Target, an ABC transporter permease from Weeksellaceae (possibly a single domain of it): MLMVDRILEIRKEEVITSFRIQPDNIFVDKGFFVESGLIENVAQTCSAITGQDFGDEIRNHEDPGSKVIGFITNIKKVKIHELPSVGSEIISKAHLNSQFGDICTISCLTYLEDRLLVEAEISLFIKAL

Starting nanobody: EVQLVESGGGVVQPGGSLRLSCAASGFTFSSYFLYWYRQAAGIERELIASIDIDGDTAYVDSVKGRFTISRDNSENTMYLQMNSLRAEDTGLYYCTAANLGFDLSSGAFVMYWGQGTLVTVSS

The two are predicted to dock like this:
Amino acid sequence: MLMVDRILEIRKEEVITSFRIQPDNIFVDKGFFVESGLIENVAQTCSAITGQDFGDEIRNHEDPGSKVIGFITNIKKVKIHELPSVGSEIISKAHLNSQFGDICTISCLTYLEDRLLVEAEISLFIKAL
Amino acid sequence: EVQLVESGGGVVQPGGSLRLSCAASGFTFSSYFLYWYRQAAGIERELIASIDIDGDTAYVDSVKGRFTISRDNSENTMYLQMNSLRAEDTGLYYCTAANLGFDLSSGAFVMYWGQGTLVTVSS
């Protein structure tokens, strides 16, 4: 289920997304978008910058319709400062910090207007199949 | 079998225009986010344009106002209209499709890539 509505901005090592929290969302509890939903939004936002030179093996795949599989290997340095209410629009900004071989580290900050809601760091393993 | 096939690349003078197409098959096209990436020789591949499932678009600053991404779900085809081309737009252009709605508990996501179409802008 999508926890990202739109990609708002693309930069060389950064992607910005938006998501409006609907009342029928599976992660809404007692009028709030809970931690599990926020982390899902972070993970989906971070995956959107995959393919920006995360590994040279993507270019070497010979099959028509080449397939890349990504695995989230770690989610760390998580801080949830505030849960947003139903109807809020949250903005997540993912930034590529580093890449070592097939593993990349991406930081994500999530905002409601000018308030910081979430900080997290995600490690991804990217493999061309 | 999933396939993404780019076409429309070629050689063009600065200031010219090209229209790239990406024909897709083997998946539910309308439920995927679509992207154009490009890669010039010796440079990292870059995401330059995206279009979501509702047709909303985003662009990097270097192409904003000159390039237009679009999708036609009835034809399973994405397009990139490139106007006012510059020498720095030269490169291999890839279409991609991603299902961003993956479940975190599975820990995996999938992204499909085409083989690329070459755009050369030469003076």

The site spans the target's N-terminal stretch, with hydrophobic L2, V4, I7 and I10 around a charged R6, a helical face from E40 to T50, and a strand from S66 to I72. The binder's CDR1 and CDR2 meet the N-terminal stretch, while CDR3 covers the helix and pairs with the strand. All structures and binding outcomes here are computed predictions, not measurements. Each round mutates the template, the best design so far.

Round 1 pairs A98M with D103P in CDR3. A98 has no steady partner, and D103 sits near the like charge of target E40. Predicted effect on binding: essentially none. M98 only grazes target A48, and P103 grazes E40. Binder L100 and F102 gain some packing but lose their backbone hydrogen bonds to target Q44, which may cancel any relief from repulsion. The template stays.

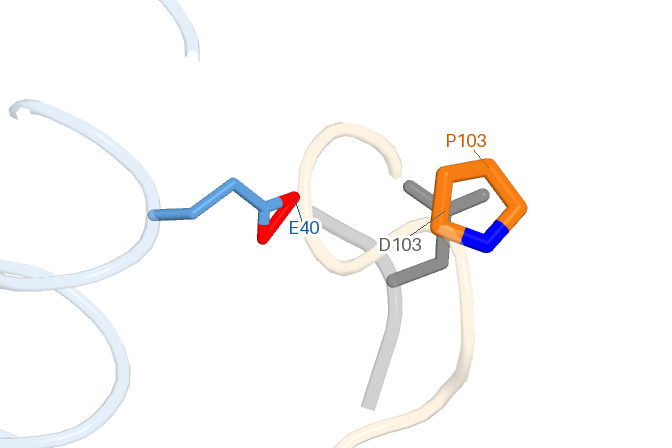
D103P beside target E40, with the old side chain gray, the new one orange and target residues blue. Only one of the repeated predictions is pictured each time, with dashes for its possible hydrogen bonds; the discussion ignores those that don't recur across predictions.

Round 2 tries S50F in CDR2 with G101L and V110I in CDR3. S50 brushes target I7 and I10, G101 bonds backbone to backbone with target M1, and V110 rests on target K67. The predicted effect is to weaken binding. No reliable pose emerges, so new contacts cannot be read. Bulky replacements for serine and glycine may crowd the interface.

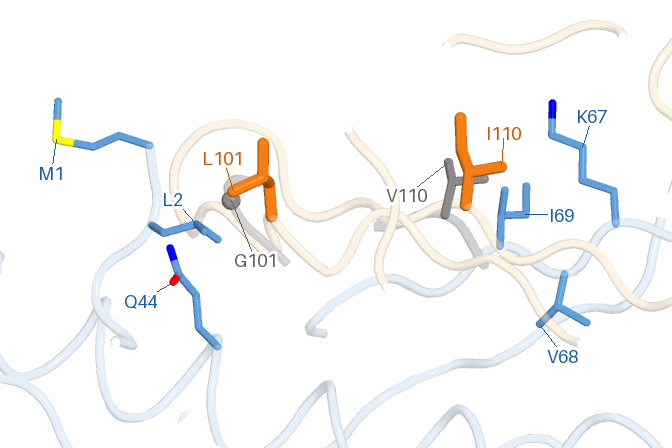
G101L and V110I with target M1, L2 and K67.

Round 3 makes D103N and G107W in CDR3. D103 faces target E40, and the backbone of G107 pairs with target I72. The result is modelled as a looser binder than the template, with no settled placement. Asparagine removes a like charge, so tryptophan obstructing the backbone pairing seems the likelier cause, though it is not tested alone.

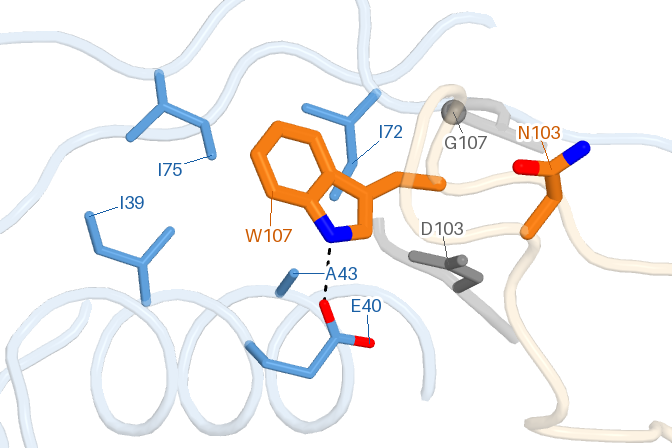
G107W and D103N near target E40, I72 and I75.

Round 4 combines A58I in CDR2 with F102T and L104V in CDR3. On the target, A58 touches I7 and I10, F102 lies against A43, Q44, S47 and I72, and L104 meets I39, E40 and I75. Carrying these mutations, the binder is expected to bind worse than the template. Its pose is uncertain. The shorter, beta-branched CDR3 side chains may cover the helix poorly.

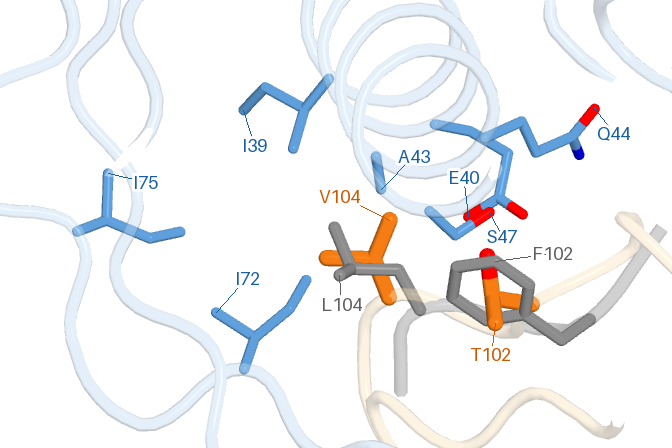
L104V and F102T against target I39, E40, Q44 and I72.

Round 5 tests A58P, F102M and V110L, at positions touching the target's I7 and I10, its helix and its K67, respectively. Computed effect on binding: unfavorable. There is no dependable complex to inspect. Proline could distort the CDR2 strand, and methionine lacks phenylalanine's flat packing face, but the contributions cannot be separated.

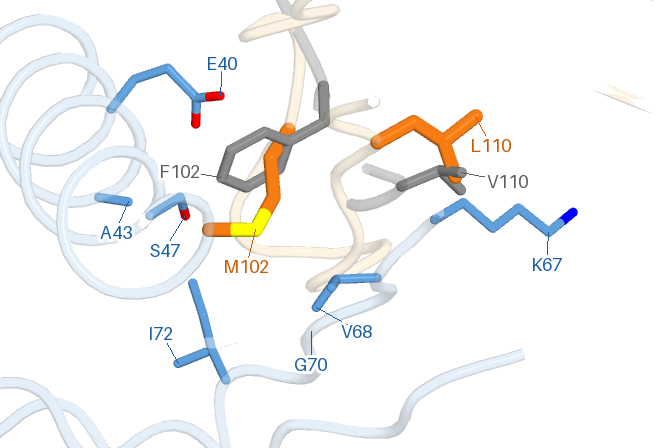
F102M and V110L with target A43, S47, K67 and I72.

Round 6 makes V110D alone, replacing the valine against target K67. What this does to predicted binding is weaken it, and the binder is no longer placed with confidence. Aspartate beside lysine might suggest a salt bridge, but valine probably serves better by touching the lysine's hydrocarbon stem and favoring an extended backbone. The starting design remains the template.

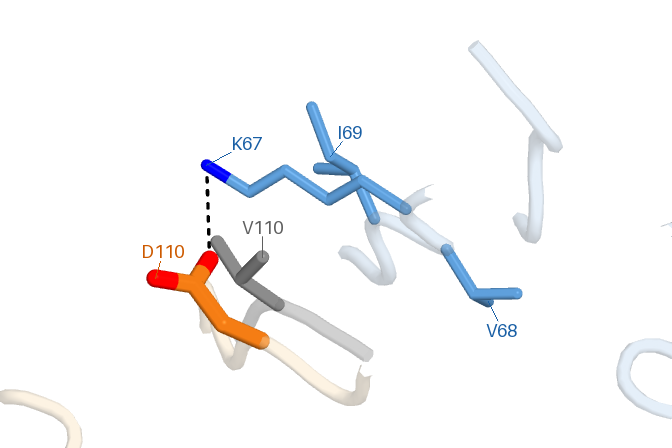
V110D beside target K67, V68 and I69.

Round 7 joins D56G in CDR2 to A98M and D103P. D56 leans on target R6, A98 is unengaged, and D103 neighbors target E40. The resulting design is predicted to bind more tightly than the template. G56 nearly leaves R6, and binder D52 now packs there. M98 reaches target S47, while P103 only skims E40. Since the CDR3 pair was neutral in round 1, D56G makes the difference in this background, perhaps by letting R6 settle against D52. All three mutations enter the template.

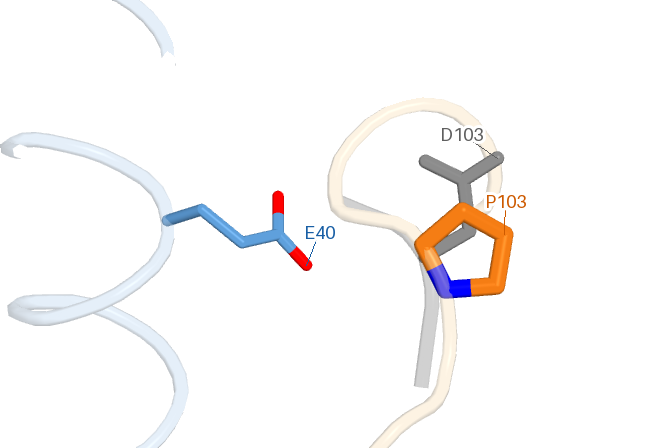
D103P next to target E40.

Round 8 makes S105E, at a CDR3 serine with no persistent target contact. With glutamate there, the binder is predicted to bind worse than the template. E105 finds no partner either, so the contacts do not explain the result. Serine stays.

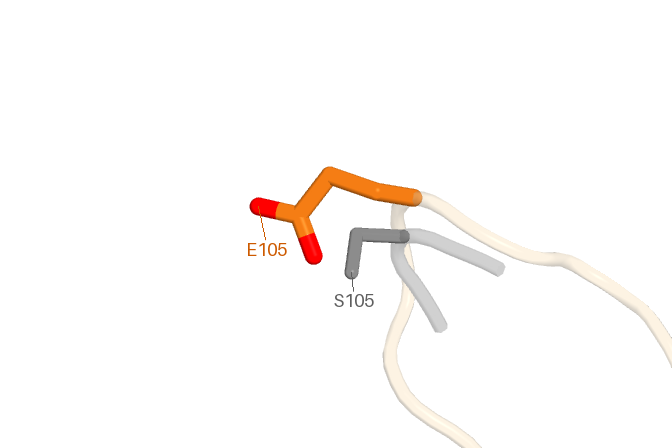
S105E, with no target residue close enough to draw.

Round 9 makes Y112S in CDR3, where the tyrosine lies against target K67. Predicted effect on binding: strongly unfavorable. No trustworthy pose remains. As a lone mutation, this shows that the position matters, probably because the ring covers the lysine's long side chain and supports the adjacent strand pairing in a way serine cannot.

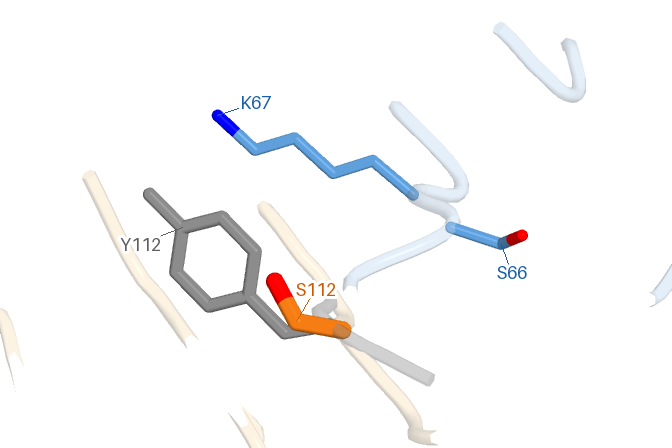
Y112S beside target S66 and K67.

Round 10 brings F33Y in CDR1 and M98N in CDR3. F33 contacts target L2 and I7, and M98 contacts target S47. Their computed effect is to strengthen binding. Y33 keeps the ring's packing and adds hydrogen bonds to the backbone of target V4 and D5, while N98 bonds to the backbone of S47. Binder L100 also gains contact with target L2 and Q44. Both new side chains plausibly satisfy backbone polar groups that the old ones could not. The pair is carried forward, with neither credited alone.

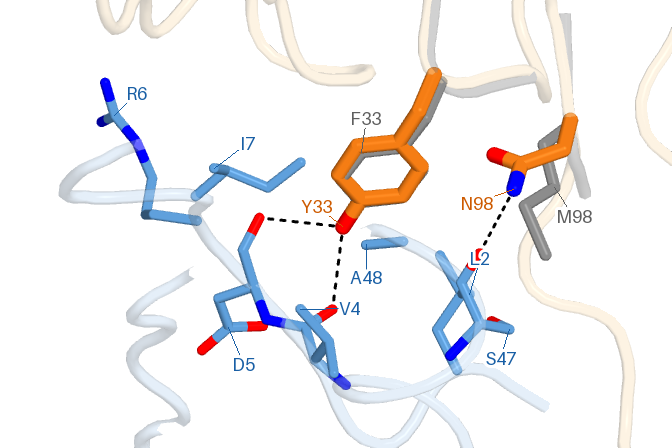
F33Y and M98N with target L2, V4, D5, I7 and S47.

Round 11 tries D52N in CDR2 with S105N and F109E in CDR3. D52 forms a salt bridge with target R6, S105 now brushes target E40, and F109 nestles among target S47, T50, G70, L124 and I126. This variant is modelled as a far looser binder than the template and has no convincing pose. Burying a carboxylate in place of the ring is probably costly, as is giving up the salt bridge.

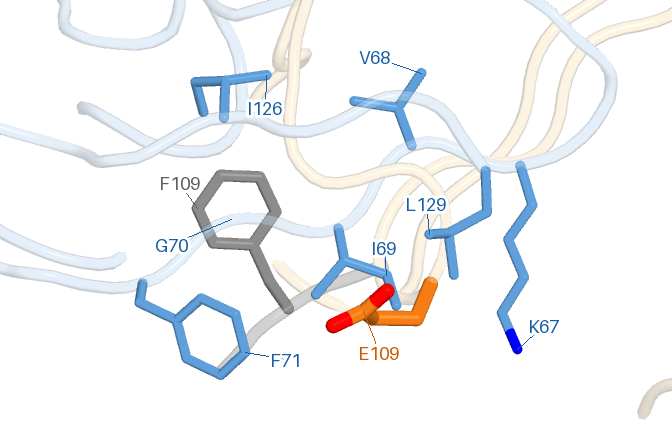
F109E, laid onto the earlier design's pose, near target V68, G70 and I126.

Round 12 combines Y59I in CDR2 with L100T and L104S in CDR3. On the target, Y59 grazes I10, L100 spans L2, V4, Q44 and A48, and L104 touches I39 and E40. Carrying these, the binder is expected to bind much worse than the template. Its placement is unresolved. Trading both leucines for small polar residues likely removes hydrophobic cover from the helix.

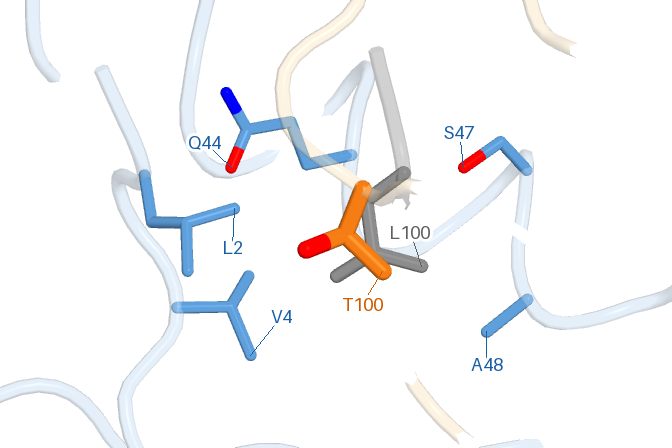
L100T among target L2, V4, Q44, S47 and A48.

Round 13 makes T57G in CDR2 with P103L and L104F in CDR3. T57 lightly touches target I7, P103 by now sits against target A43, Q44 and I72, and L104 meets target I39 and E40. Modelled effect on binding: very unfavorable, leaving no clear pose. Losing proline and adding glycine may loosen the loops, and phenylalanine may fit the leucine's space poorly.

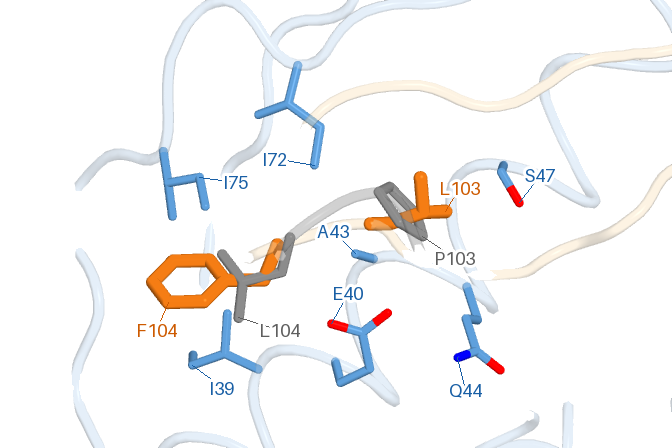
L104F and P103L with target I39, E40, A43, Q44 and I72.

Round 14 makes Y35F in CDR1, where the tyrosine packs against target I7. Removing the hydroxyl is predicted to strengthen binding. F35 still meets I7, and binder M111 gains contact with target G51, although packing on target P64 and L124 is lost elsewhere. Unlike that of Y33, this hydroxyl had no hydrogen bond to the target, so burying it may have been a cost without a return. F35 joins the template.

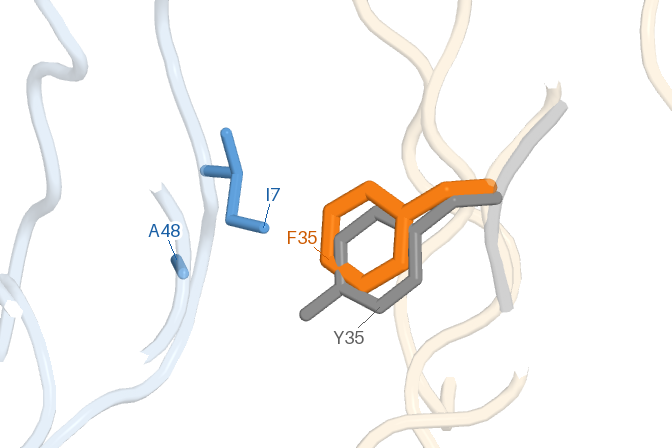
Y35F near target I7 and A48.

Round 15 tests Y33L, L100R and M111A. Y33 packs and hydrogen-bonds along the target's N-terminal stretch, L100 touches target L2, V4, S47 and A48, and M111 in CDR3 contacts target G51 while pairing with V68. The outcome is a predicted binder far looser than the template, with no reliable geometry. Leucine cannot make tyrosine's hydrogen bonds, arginine brings charge to a largely nonpolar patch, and alanine offers little packing. Any of these could contribute.

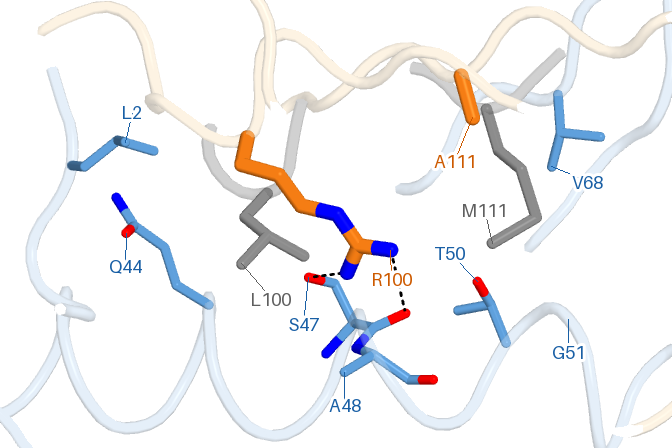
L100R and M111A with target L2, S47, A48, G51 and V68.

Round 16 stays within CDR1, with F29I and the reversions Y33F and F35Y. F29 has no regular target contact, both other rings touch target I7, and Y33 bonds to target V4 and D5. With these mutations, the binder is computed to bind far worse than the template. Both rings still pack, but the hydrogen bonds from position 33 vanish, as does one from binder D52 to the I7 backbone. This fits a hydroxyl being useful at 33 and unhelpful at 35, though F29I may also disturb the loop.

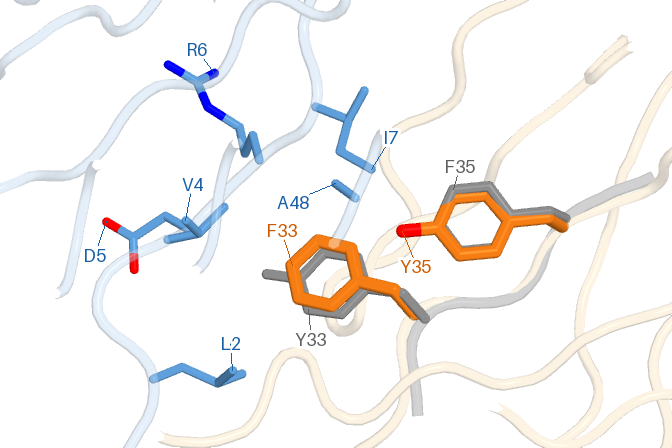
Y33F and F35Y with target L2, V4, D5 and I7.

Round 17 makes Y33V in CDR1 with N99F and L100S in CDR3. All three old residues touch target L2, N99 only faintly, and L100 also reaches the helix. Expected effect on binding: strongly unfavorable. The complex is too uncertain to read, but shrinking both Y33 and L100 probably uncovers the hydrophobic patch around L2.

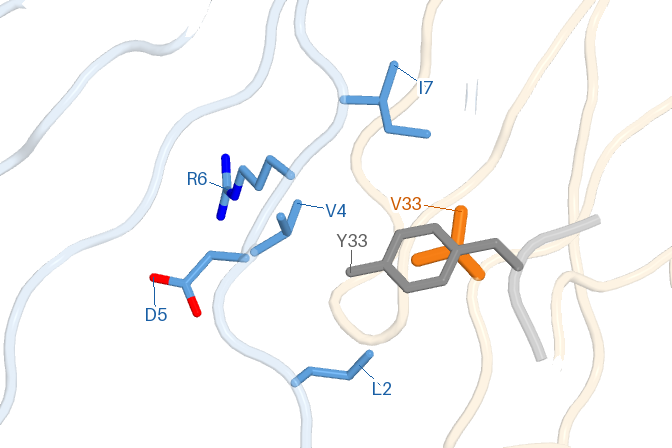
Y33V beside target L2, V4, D5, R6 and I7.

Round 18 combines G56E in CDR2 with F109Q and Y112S in CDR3. G56 scarcely reaches target R6, F109 lies on target S47, T50, G70 and I126, and Y112 covers target K67. The predicted effect is to weaken binding greatly, and no firm pose is found. Y112S was already damaging alone, and losing another aromatic ring along the strand likely outweighs anything glutamate could gain near R6.

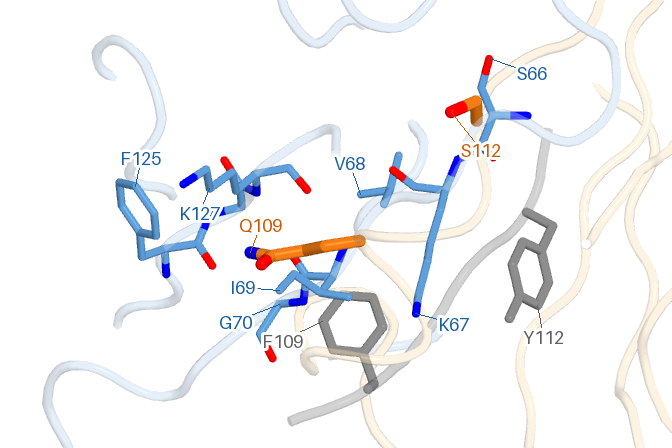
F109Q and Y112S, laid onto the earlier design's pose, near target K67, G70 and I126.

The best design overall is the template from round 14, which carries F33Y, Y35F, D56G, A98N and D103P and is predicted to bind far better than the start: EVQLVESGGGVVQPGGSLRLSCAASGFTFSSYYLFWYRQAAGIERELIASIDIDGGTAYVDSVKGRFTISRDNSENTMYLQMNSLRAEDTGLYYCTANNLGFPLSSGAFVMYWGQGTLVTVSS

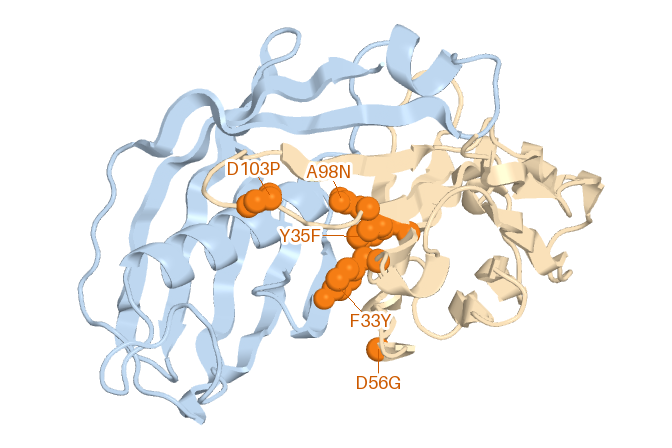
The whole final complex, target pale blue and binder pale orange, with side chains that differ from the start as orange spheres.

At the target's N-terminal stretch, the predictions favor aromatic packing with polar groups only where they have partners. That means tyrosine at binder position 33 to reach the V4 and D5 backbone, and phenylalanine at 35 against I7. Binder D52 and D54 form salt bridges with target R6, with glycine preferred to aspartate at nearby 56. Over the helix, the favored design uses N98 to bond to the target's S47 backbone and keeps hydrophobic L100, F102 and L104.

Along the target's strand, the predictions favor preserving binder residues 109 to 113, with F109, M111 and W113 pairing through their backbones and V110 and Y112 resting on target K67. Single mutations argue against aspartate at 110, serine at 112 and glutamate at 105. Combined mutations suggest, less firmly, avoiding bulk at G101 and G107 and small or charged replacements for the large hydrophobic residues of CDR3.